Tuning a nanobody against a response regulator receiver protein

The target is a response regulator receiver protein from Verrucomicrobiota, or possibly one domain of it: MSAVLAQIYIIDDEASVCTAYARLIRSAKMHPQMFASVEDFLRSEFTDENACVISDIQMPGISGIELPALLLKAGHKLPVIFVTAHDTPEARELAQTAGGAAYFRKPVDSQALLDAIEWSLRGQRHS

The starting binder is a nanobody of 113 residues: DVQLQASGGGSVQAGGSLRLSCVASQNIPWPAFLGWYRQVPGSQRERVALIRDDDALYAGSVEGRFTISRDNAKNSIYLQMNNLKPEDSAVYYCRAIIADSYWGQGTQVTVSS

A model of the two together, with the target as the first chain:
Amino acid sequence: MSAVLAQIYIIDDEASVCTAYARLIRSAKMHPQMFASVEDFLRSEFTDENACVISDIQMPGISGIELPALLLKAGHKLPVIFVTAHDTPEARELAQTAGGAAYFRKPVDSQALLDAIEWSLRGQRHS
Amino acid sequence: DVQLQASGGGSVQAGGSLRLSCVASQNIPWPAFLGWYRQVPGSQRERVALIRDDDALYAGSVEGRFTISRDNAKNSIYLQMNNLKPEDSAVYYCRAIIADSYWGQGTQVTVSS
Repeated sequence: MSAVLAQIYIIDDEASVCTAYARLIRSAKMHPQMFASVEDFLRSEFTDENACVISDIQMPGISGIELPALLLKAGHKLPVIFVTAHDTPEARELAQTAGGAAYFRKPVDSQALLDAIEWSLRGQRHS
Repeated sequence: DVQLQASGGGSVQAGGSLRLSCVASQNIPWPAFLGWYRQVPGSQRERVALIRDDDALYAGSVEGRFTISRDNAKNSIYLQMNNLKPEDSAVYYCRAIIADSYWGQGTQVTVSS
């Protein structure tokens, strides 16, 4: 059972945000891993199986909105949940076009985030 | 901003059926999840069902018995609850999850043995 824990990758340049999400994810008996940038995540060893990403949109360097396309180009089918401090109709449209699994304005409701993670993981297992 | 009005609760004997309705004050497009949650006094609200587009997710305890559906022309979602059990007794809340969350006021479902 422990070898099948869902892997939840958290990408946000604010360490306190990463820590808060990691705490929530651990409380739901899933395994979090934290990254300060999209670049750092892409250089890491990550899995497509039973996994999803929570990414801030606006970060120095590569924007989180680019992540789904970069993953697809690299041959990965990893769902990406977007979070943003700047919710606008334009940001929602960009997130939808990028193929986001979900989209939230910060601060994110804990239950909503956990439900979106479950939705994303289930869709991955059935696709 | 978005108002949700839940209805359809009531009392029923075990094995019976109820259909819950939730009407939104406006259309709720992507990235919204729409859903039903339930709460027993003294417990946290728990997810019963979510829907987005043509796909749905159910709590294991209700899968096969409950069906969530959506009617975009009426800005409504529904929960068809069949083969009800006393354990299903709760206040049922509809919810719209987009960037933020919006809740309906709740509707009571009581299932007697």

Numbering runs sequentially along each chain, without an antibody scheme. On one side of the site, a target helix presents Asp115, Glu118, Trp119 and Arg122 to the nanobody's CDR2 loop and framework. On the other, a target strand running from Ala102 to Arg105 meets CDR1 and CDR3, with a helix bearing Arg92, Ala95 and Gln96 nearby.

All structures and binding effects here are computed, and none has been checked by experiment. Each mutant is made from, and compared with, the baseline, meaning the best design so far. Mutations are always in the binder.

1. With asparagine in place of Pro31 and aspartate in place of Ser101, the nanobody is predicted to bind far worse. Pro31 rests against the target's Tyr103, which asparagine hardly reaches, and Asp101 brings a negative charge up to the target's Asp109. Lost packing and repulsion could both contribute.

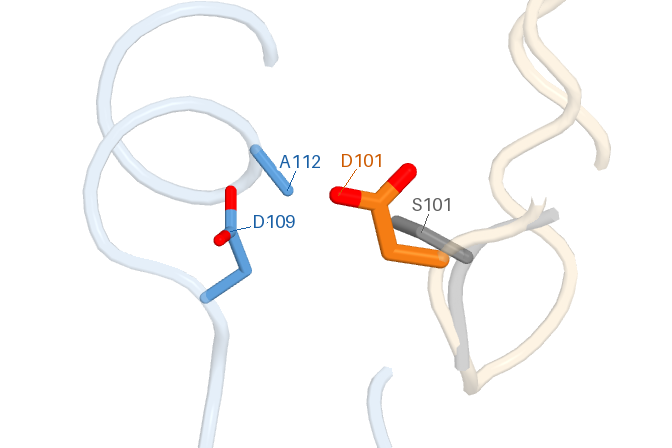
Aspartate in place of Ser101 near Asp109 and Ala112, with the old side chain gray, the new one orange and target residues blue. Each close-up shows one of several predicted models, with close polar atoms joined by dashes; the description keeps to bonds found in a majority of the models.

2. Glutamate in place of Phe33, with asparagine in place of Leu57, is expected to hurt. A ring lying against the target's Ala102 and Trp119 gives way to an acid close to its Asp115. Asn57 keeps Trp119 but loses the target's Glu118 and Arg122, so both mutations give up packing.

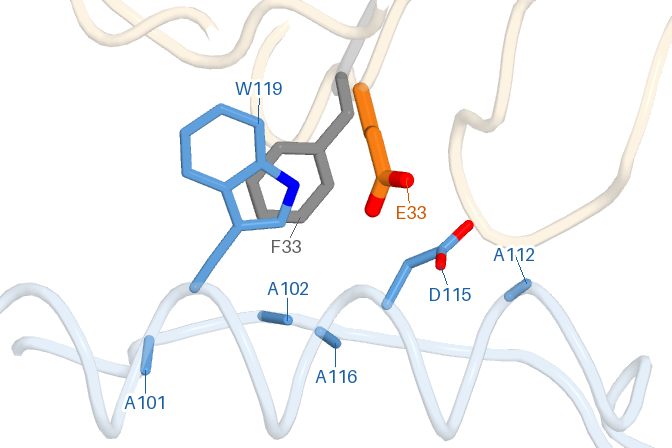
Glutamate in place of Phe33, with target residues including Ala102, Asp115 and Trp119.

3. Methionine in place of Leu34 and proline in place of Ala99 are together expected to help. Neither residue at 34 makes lasting contact with the target. Pro99 loses alanine's backbone hydrogen bond to the target's Arg105 but nestles against its Arg92, Tyr103, Phe104 and Arg105, while the binder's Trp30 and Ile97 gain contacts. The rigid ring may hold CDR3 in a useful shape. Both mutations enter the baseline.

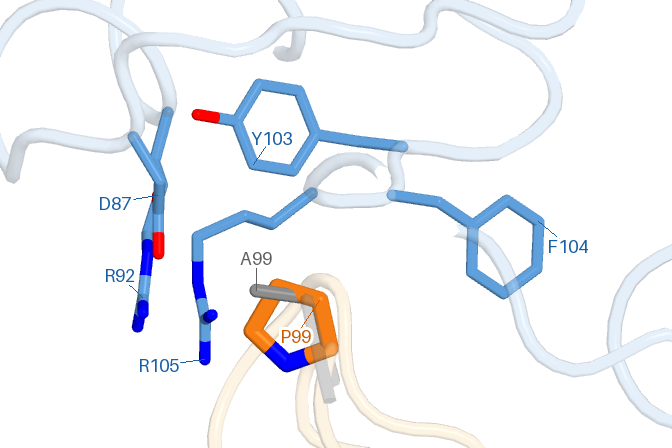
Proline in place of Ala99, with target Asp87, Arg92, Tyr103, Phe104 and Arg105.

4. The mutant with glycine in place of Phe33 is expected to be a much weaker binder. Without a side chain, the position loses the target's Ala102 and Trp119, and new contacts from the binder's Trp30 and Pro31 do not compensate. As the only mutation, it points directly to the value of the phenyl ring.

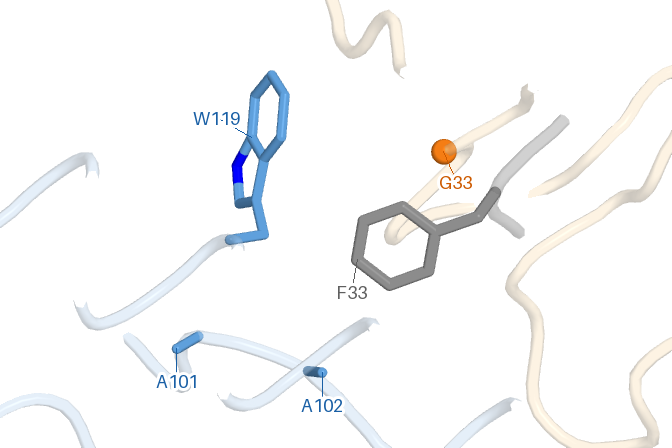
Glycine in place of Phe33, with target Ala101, Ala102 and Trp119.

5. Phenylalanine in place of Leu50, with asparagine in place of Arg95, is expected to hurt badly. In the baseline, Leu50 touches the target's Trp119 and Arg95 forms a salt bridge with its Asp109. Asparagine cannot supply that charge, but the mutant has no reliable modeled placement, so its contacts are unknown.

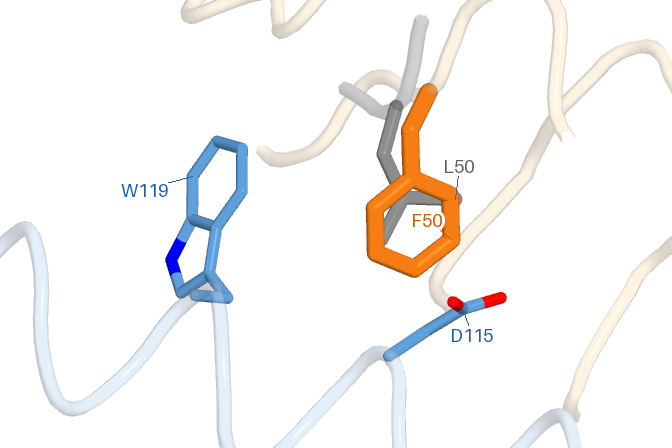
Phenylalanine in place of Leu50, with target Asp115 and Trp119.

6. With methionine in place of Leu57 and alanine in place of Ile98, the design is predicted to bind better. Met57 covers the same target residues as leucine: Glu118, Trp119 and Arg122. Ile98 only grazes the target's Arg92, whereas Ala98 settles against Phe104, perhaps because a small residue lets the loop approach. The binder's Phe33 shifts from the target's Ala102 toward Asp115 and Ala116. This pair is carried forward.

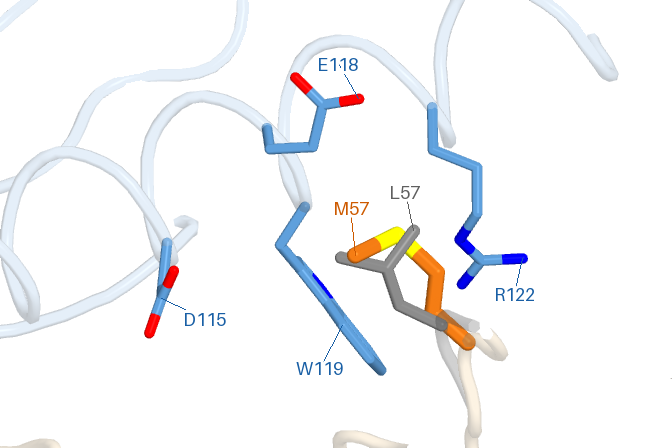
Methionine in place of Leu57, with target Asp115, Glu118, Trp119 and Arg122.

7. Serine in place of Arg52 and phenylalanine in place of Pro99 are expected to make a weaker binder. Ser52 still touches the target's Trp119 but lacks arginine's hydrogen bonds to the backbone of Gly100 and Ala101. Phe99 keeps the target's Tyr103 and the backbone bond to Arg105, which Pro99 also makes in this baseline. The loss at 52 thus seems the likelier cause.

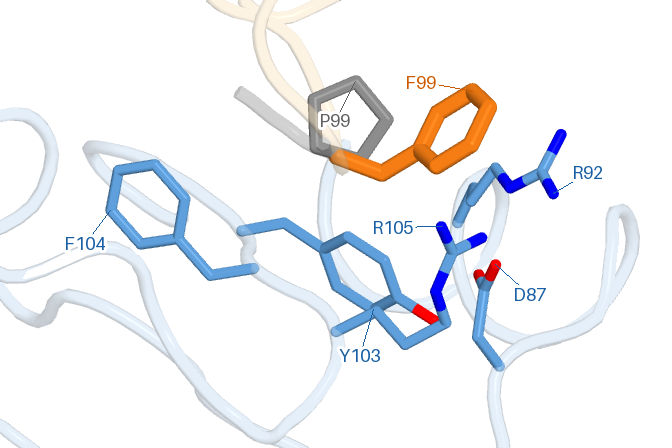
Phenylalanine in place of Pro99, with target residues including Arg92, Tyr103 and Arg105.

8. A mutant carrying glycine in place of Arg52 and arginine in place of Ser101 is predicted to bind far worse. Glycine gives up the bonds to the target's Gly100 and Ala101 and most of the Trp119 contact. Arg101 stays against the target's Asp109 and adds a hydrogen bond to its Pro107 backbone, but the binder's Pro99 loses its hold on Tyr103 and Arg105.

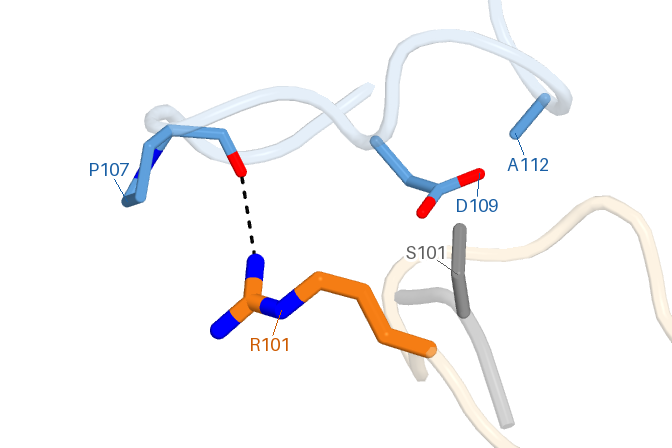
Arginine in place of Ser101, with target Pro107, Asp109 and Ala112.

9. Tyrosine in place of Asp55, with histidine in place of Ile97, is expected to hurt. Position 55 touches the target's Trp119 either way. His97 gains a hydrogen bond to the target's Asp115 but leaves Phe104, suggesting that nonpolar packing may be worth more here than the added polar contact.

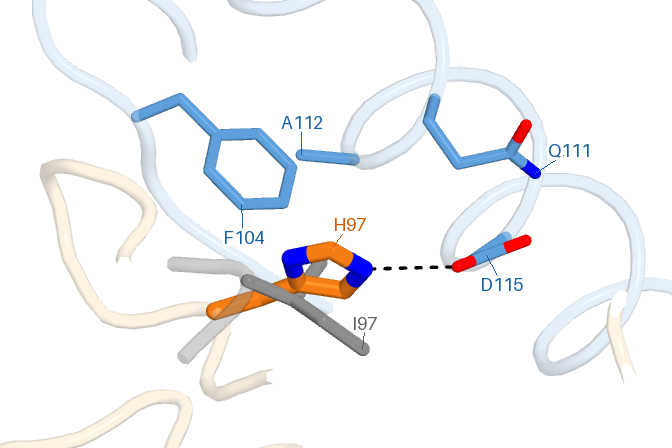
Histidine in place of Ile97, with target Phe104, Gln111, Ala112 and Asp115.

10. With histidine in place of Leu50 and lysine in place of Pro99, the nanobody is expected to be a much weaker binder. His50 adds a hydrogen bond to the target's Trp119, and Lys99 forms a salt bridge with its Asp87. However, the lysine also lies near the target's Arg92 and Arg105, where repulsion may outweigh those gains, and the binder's Ala98 loses Phe104.

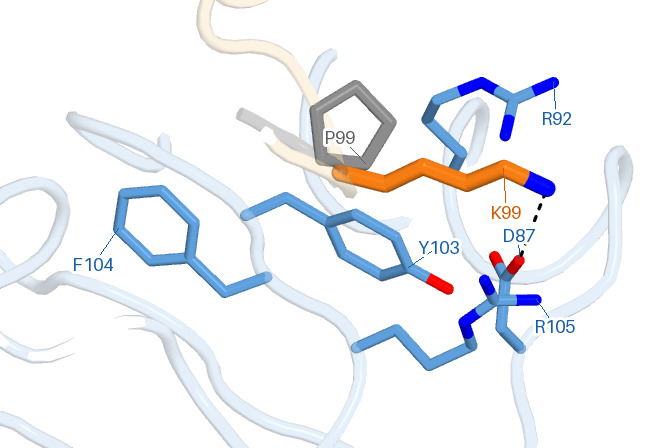
Lysine in place of Pro99, with target residues including Asp87, Arg92 and Arg105.

11. Asparagine in place of Trp30 and tyrosine in place of Phe33 are expected to hurt considerably. Trp30 spreads across the target's Ala95, Gln96 and Tyr103, while asparagine merely brushes Gln96. Tyr33 retains the target's Ala116 and Trp119, so the missing tryptophan is the more obvious explanation, though tyrosine may carry its own cost.

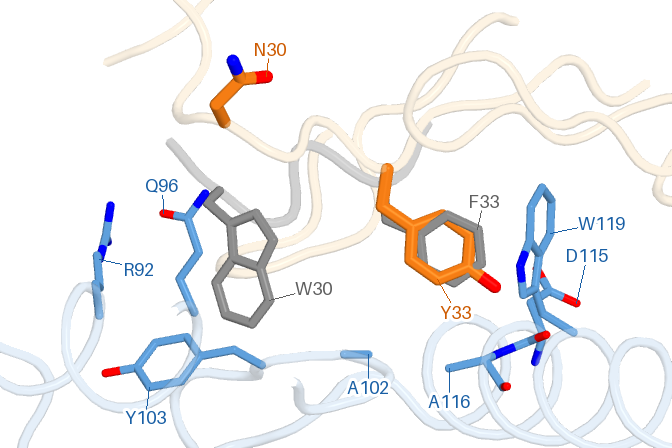
Tyrosine in place of Phe33 and asparagine in place of Trp30, with target residues including Gln96, Tyr103 and Trp119.

12. Given phenylalanine in place of Arg52 and proline in place of Ala56, the design is predicted to bind much worse. Phe52 lies against the target's Ala101 and Trp119, but its ring cannot replace arginine's hydrogen bonds. Ala56 has little contact to lose, although proline could also distort CDR2.

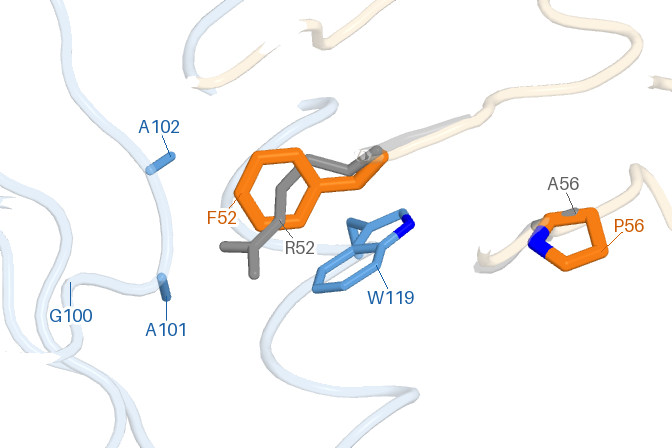
Phenylalanine in place of Arg52 and proline in place of Ala56, with target Gly100, Ala101, Ala102 and Trp119.

13. Tryptophan in place of Arg52, with valine in place of Ala98, is expected to give a far weaker binder. The mutations remove the arginine that bonds to the target's backbone and enlarge the residue against its Phe104. Either might matter, but the modeled complex is too uncertain to show what replaces those contacts.

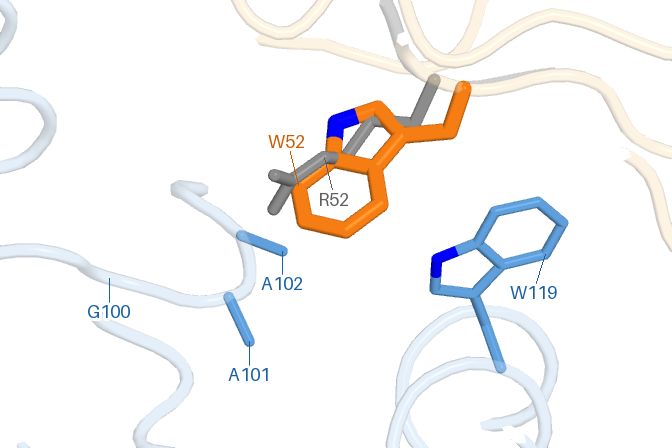
Tryptophan in place of Arg52, with target Gly100, Ala101, Ala102 and Trp119.

14. Phenylalanine in place of Leu50 and tryptophan in place of Ala98 are expected to hurt greatly. Phe50 keeps the target's Trp119 and adds Asp115, while the binder's Phe33 loses Asp115 and Ala116. Trp98 leaves the target's Phe104 and only skims Arg92, much as isoleucine does, which fits a preference for a small residue at 98.

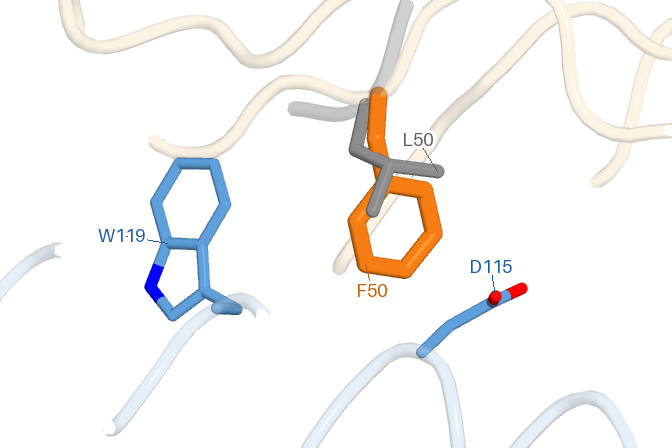
Phenylalanine in place of Leu50, beside target Asp115 and Trp119.

15. With isoleucine in place of Phe33 alone, the nanobody is predicted to bind worse. Isoleucine loses the target's Asp115 and Trp119 and scarcely reaches Ala102 and Ala116. Being hydrophobic is apparently not enough, and the position seems to need the reach of a flat ring.

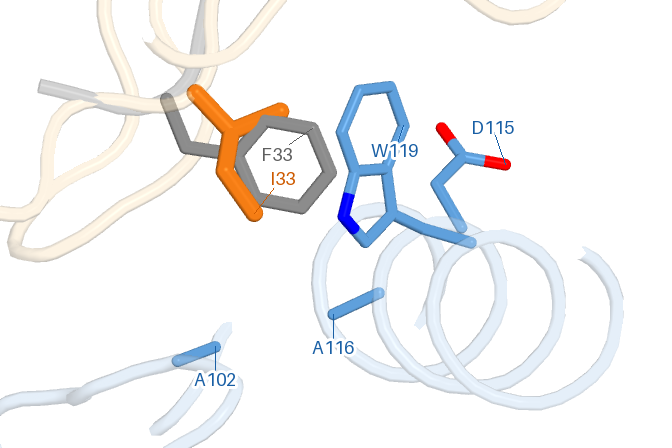
Isoleucine in place of Phe33, with target Ala102, Asp115, Ala116 and Trp119.

16. Serine in place of Ala56 and leucine in place of Pro99 are expected to yield a weaker binder. Position 56 remains at the fringe of the interface. Leu99 touches the target's Asp87, Arg92 and Tyr103 but loses the backbone bond to Arg105, possibly because the loop sits differently without proline's constraint.

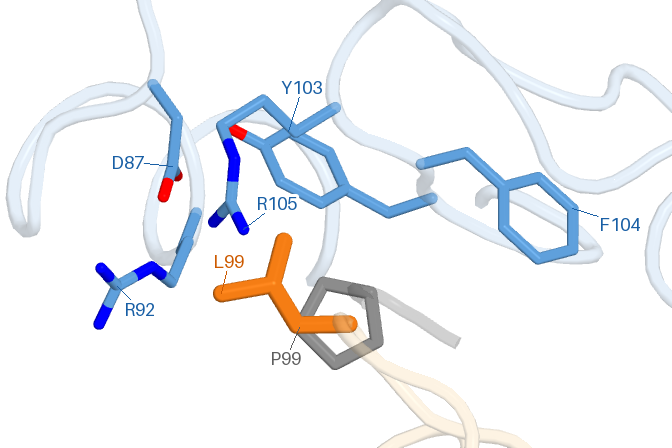
Leucine in place of Pro99, with target residues including Asp87, Arg92, Tyr103 and Arg105.

17. Glutamate in place of Asp53 is expected to help. Aspartate makes no consistent target contact, and the longer glutamate only just reaches the target's Gln96. Elsewhere, the binder's Tyr37 and Arg45 gain contacts with the target's Gln111, and Phe33 returns from Asp115 and Ala116 to Ala102. The mutated residue's own contacts do not explain the gain. Glu53 joins the baseline.

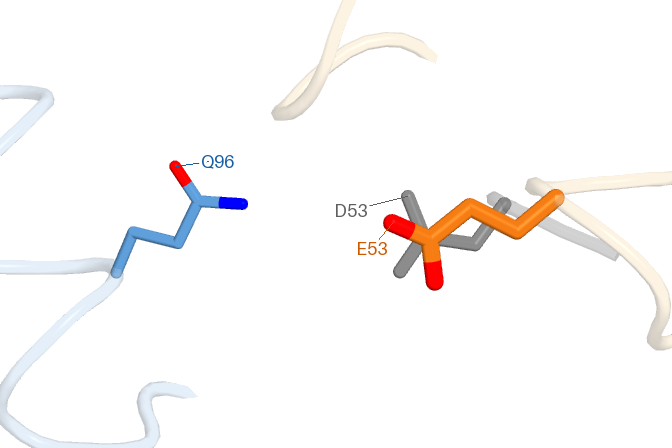
Glutamate in place of Asp53, with target Gln96.

Mutant 17 is the best design overall and is predicted to bind far better than the start, with a confidently modeled interface. It carries Met34, Glu53, Met57, Ala98 and Pro99: DVQLQASGGGSVQAGGSLRLSCVASQNIPWPAFMGWYRQVPGSQRERVALIREDDAMYAGSVEGRFTISRDNAKNSIYLQMNNLKPEDSAVYYCRAIAPDSYWGQGTQVTVSS

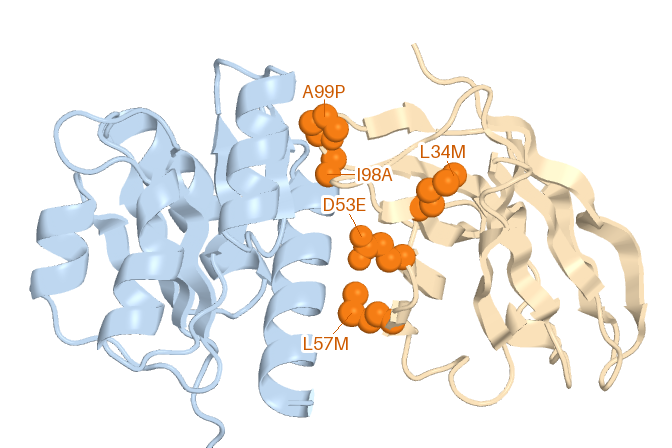
The final complex, with the target pale blue, the binder pale orange and side chains that differ from the start as orange spheres.

The predictions favor a binder that surrounds the target's Trp119 with phenylalanine at 33, leucine at 50, a nonpolar chain such as methionine at 57, and arginine at 52, which also bonds to the target's backbone. Around the target's Tyr103 and Phe104, they favor a broad tryptophan at 30, prolines at 31 and 99, a nonpolar residue at 97 and a small one at 98. Complementary charges complete the interface, with binder Arg47, Arg95, Asp55 and Asp100 pairing with target Asp115, Asp109, Arg122 and Arg105, respectively.

Most of these preferences are inferred from paired mutations or modeled contacts, and the case for Phe33 is the most direct. The predictions argue against removing the rings at 30 and 33, replacing Arg52, adding bulk at 98, and placing a charge beside a like one, as with acids at 33 or 101 and lysine at 99.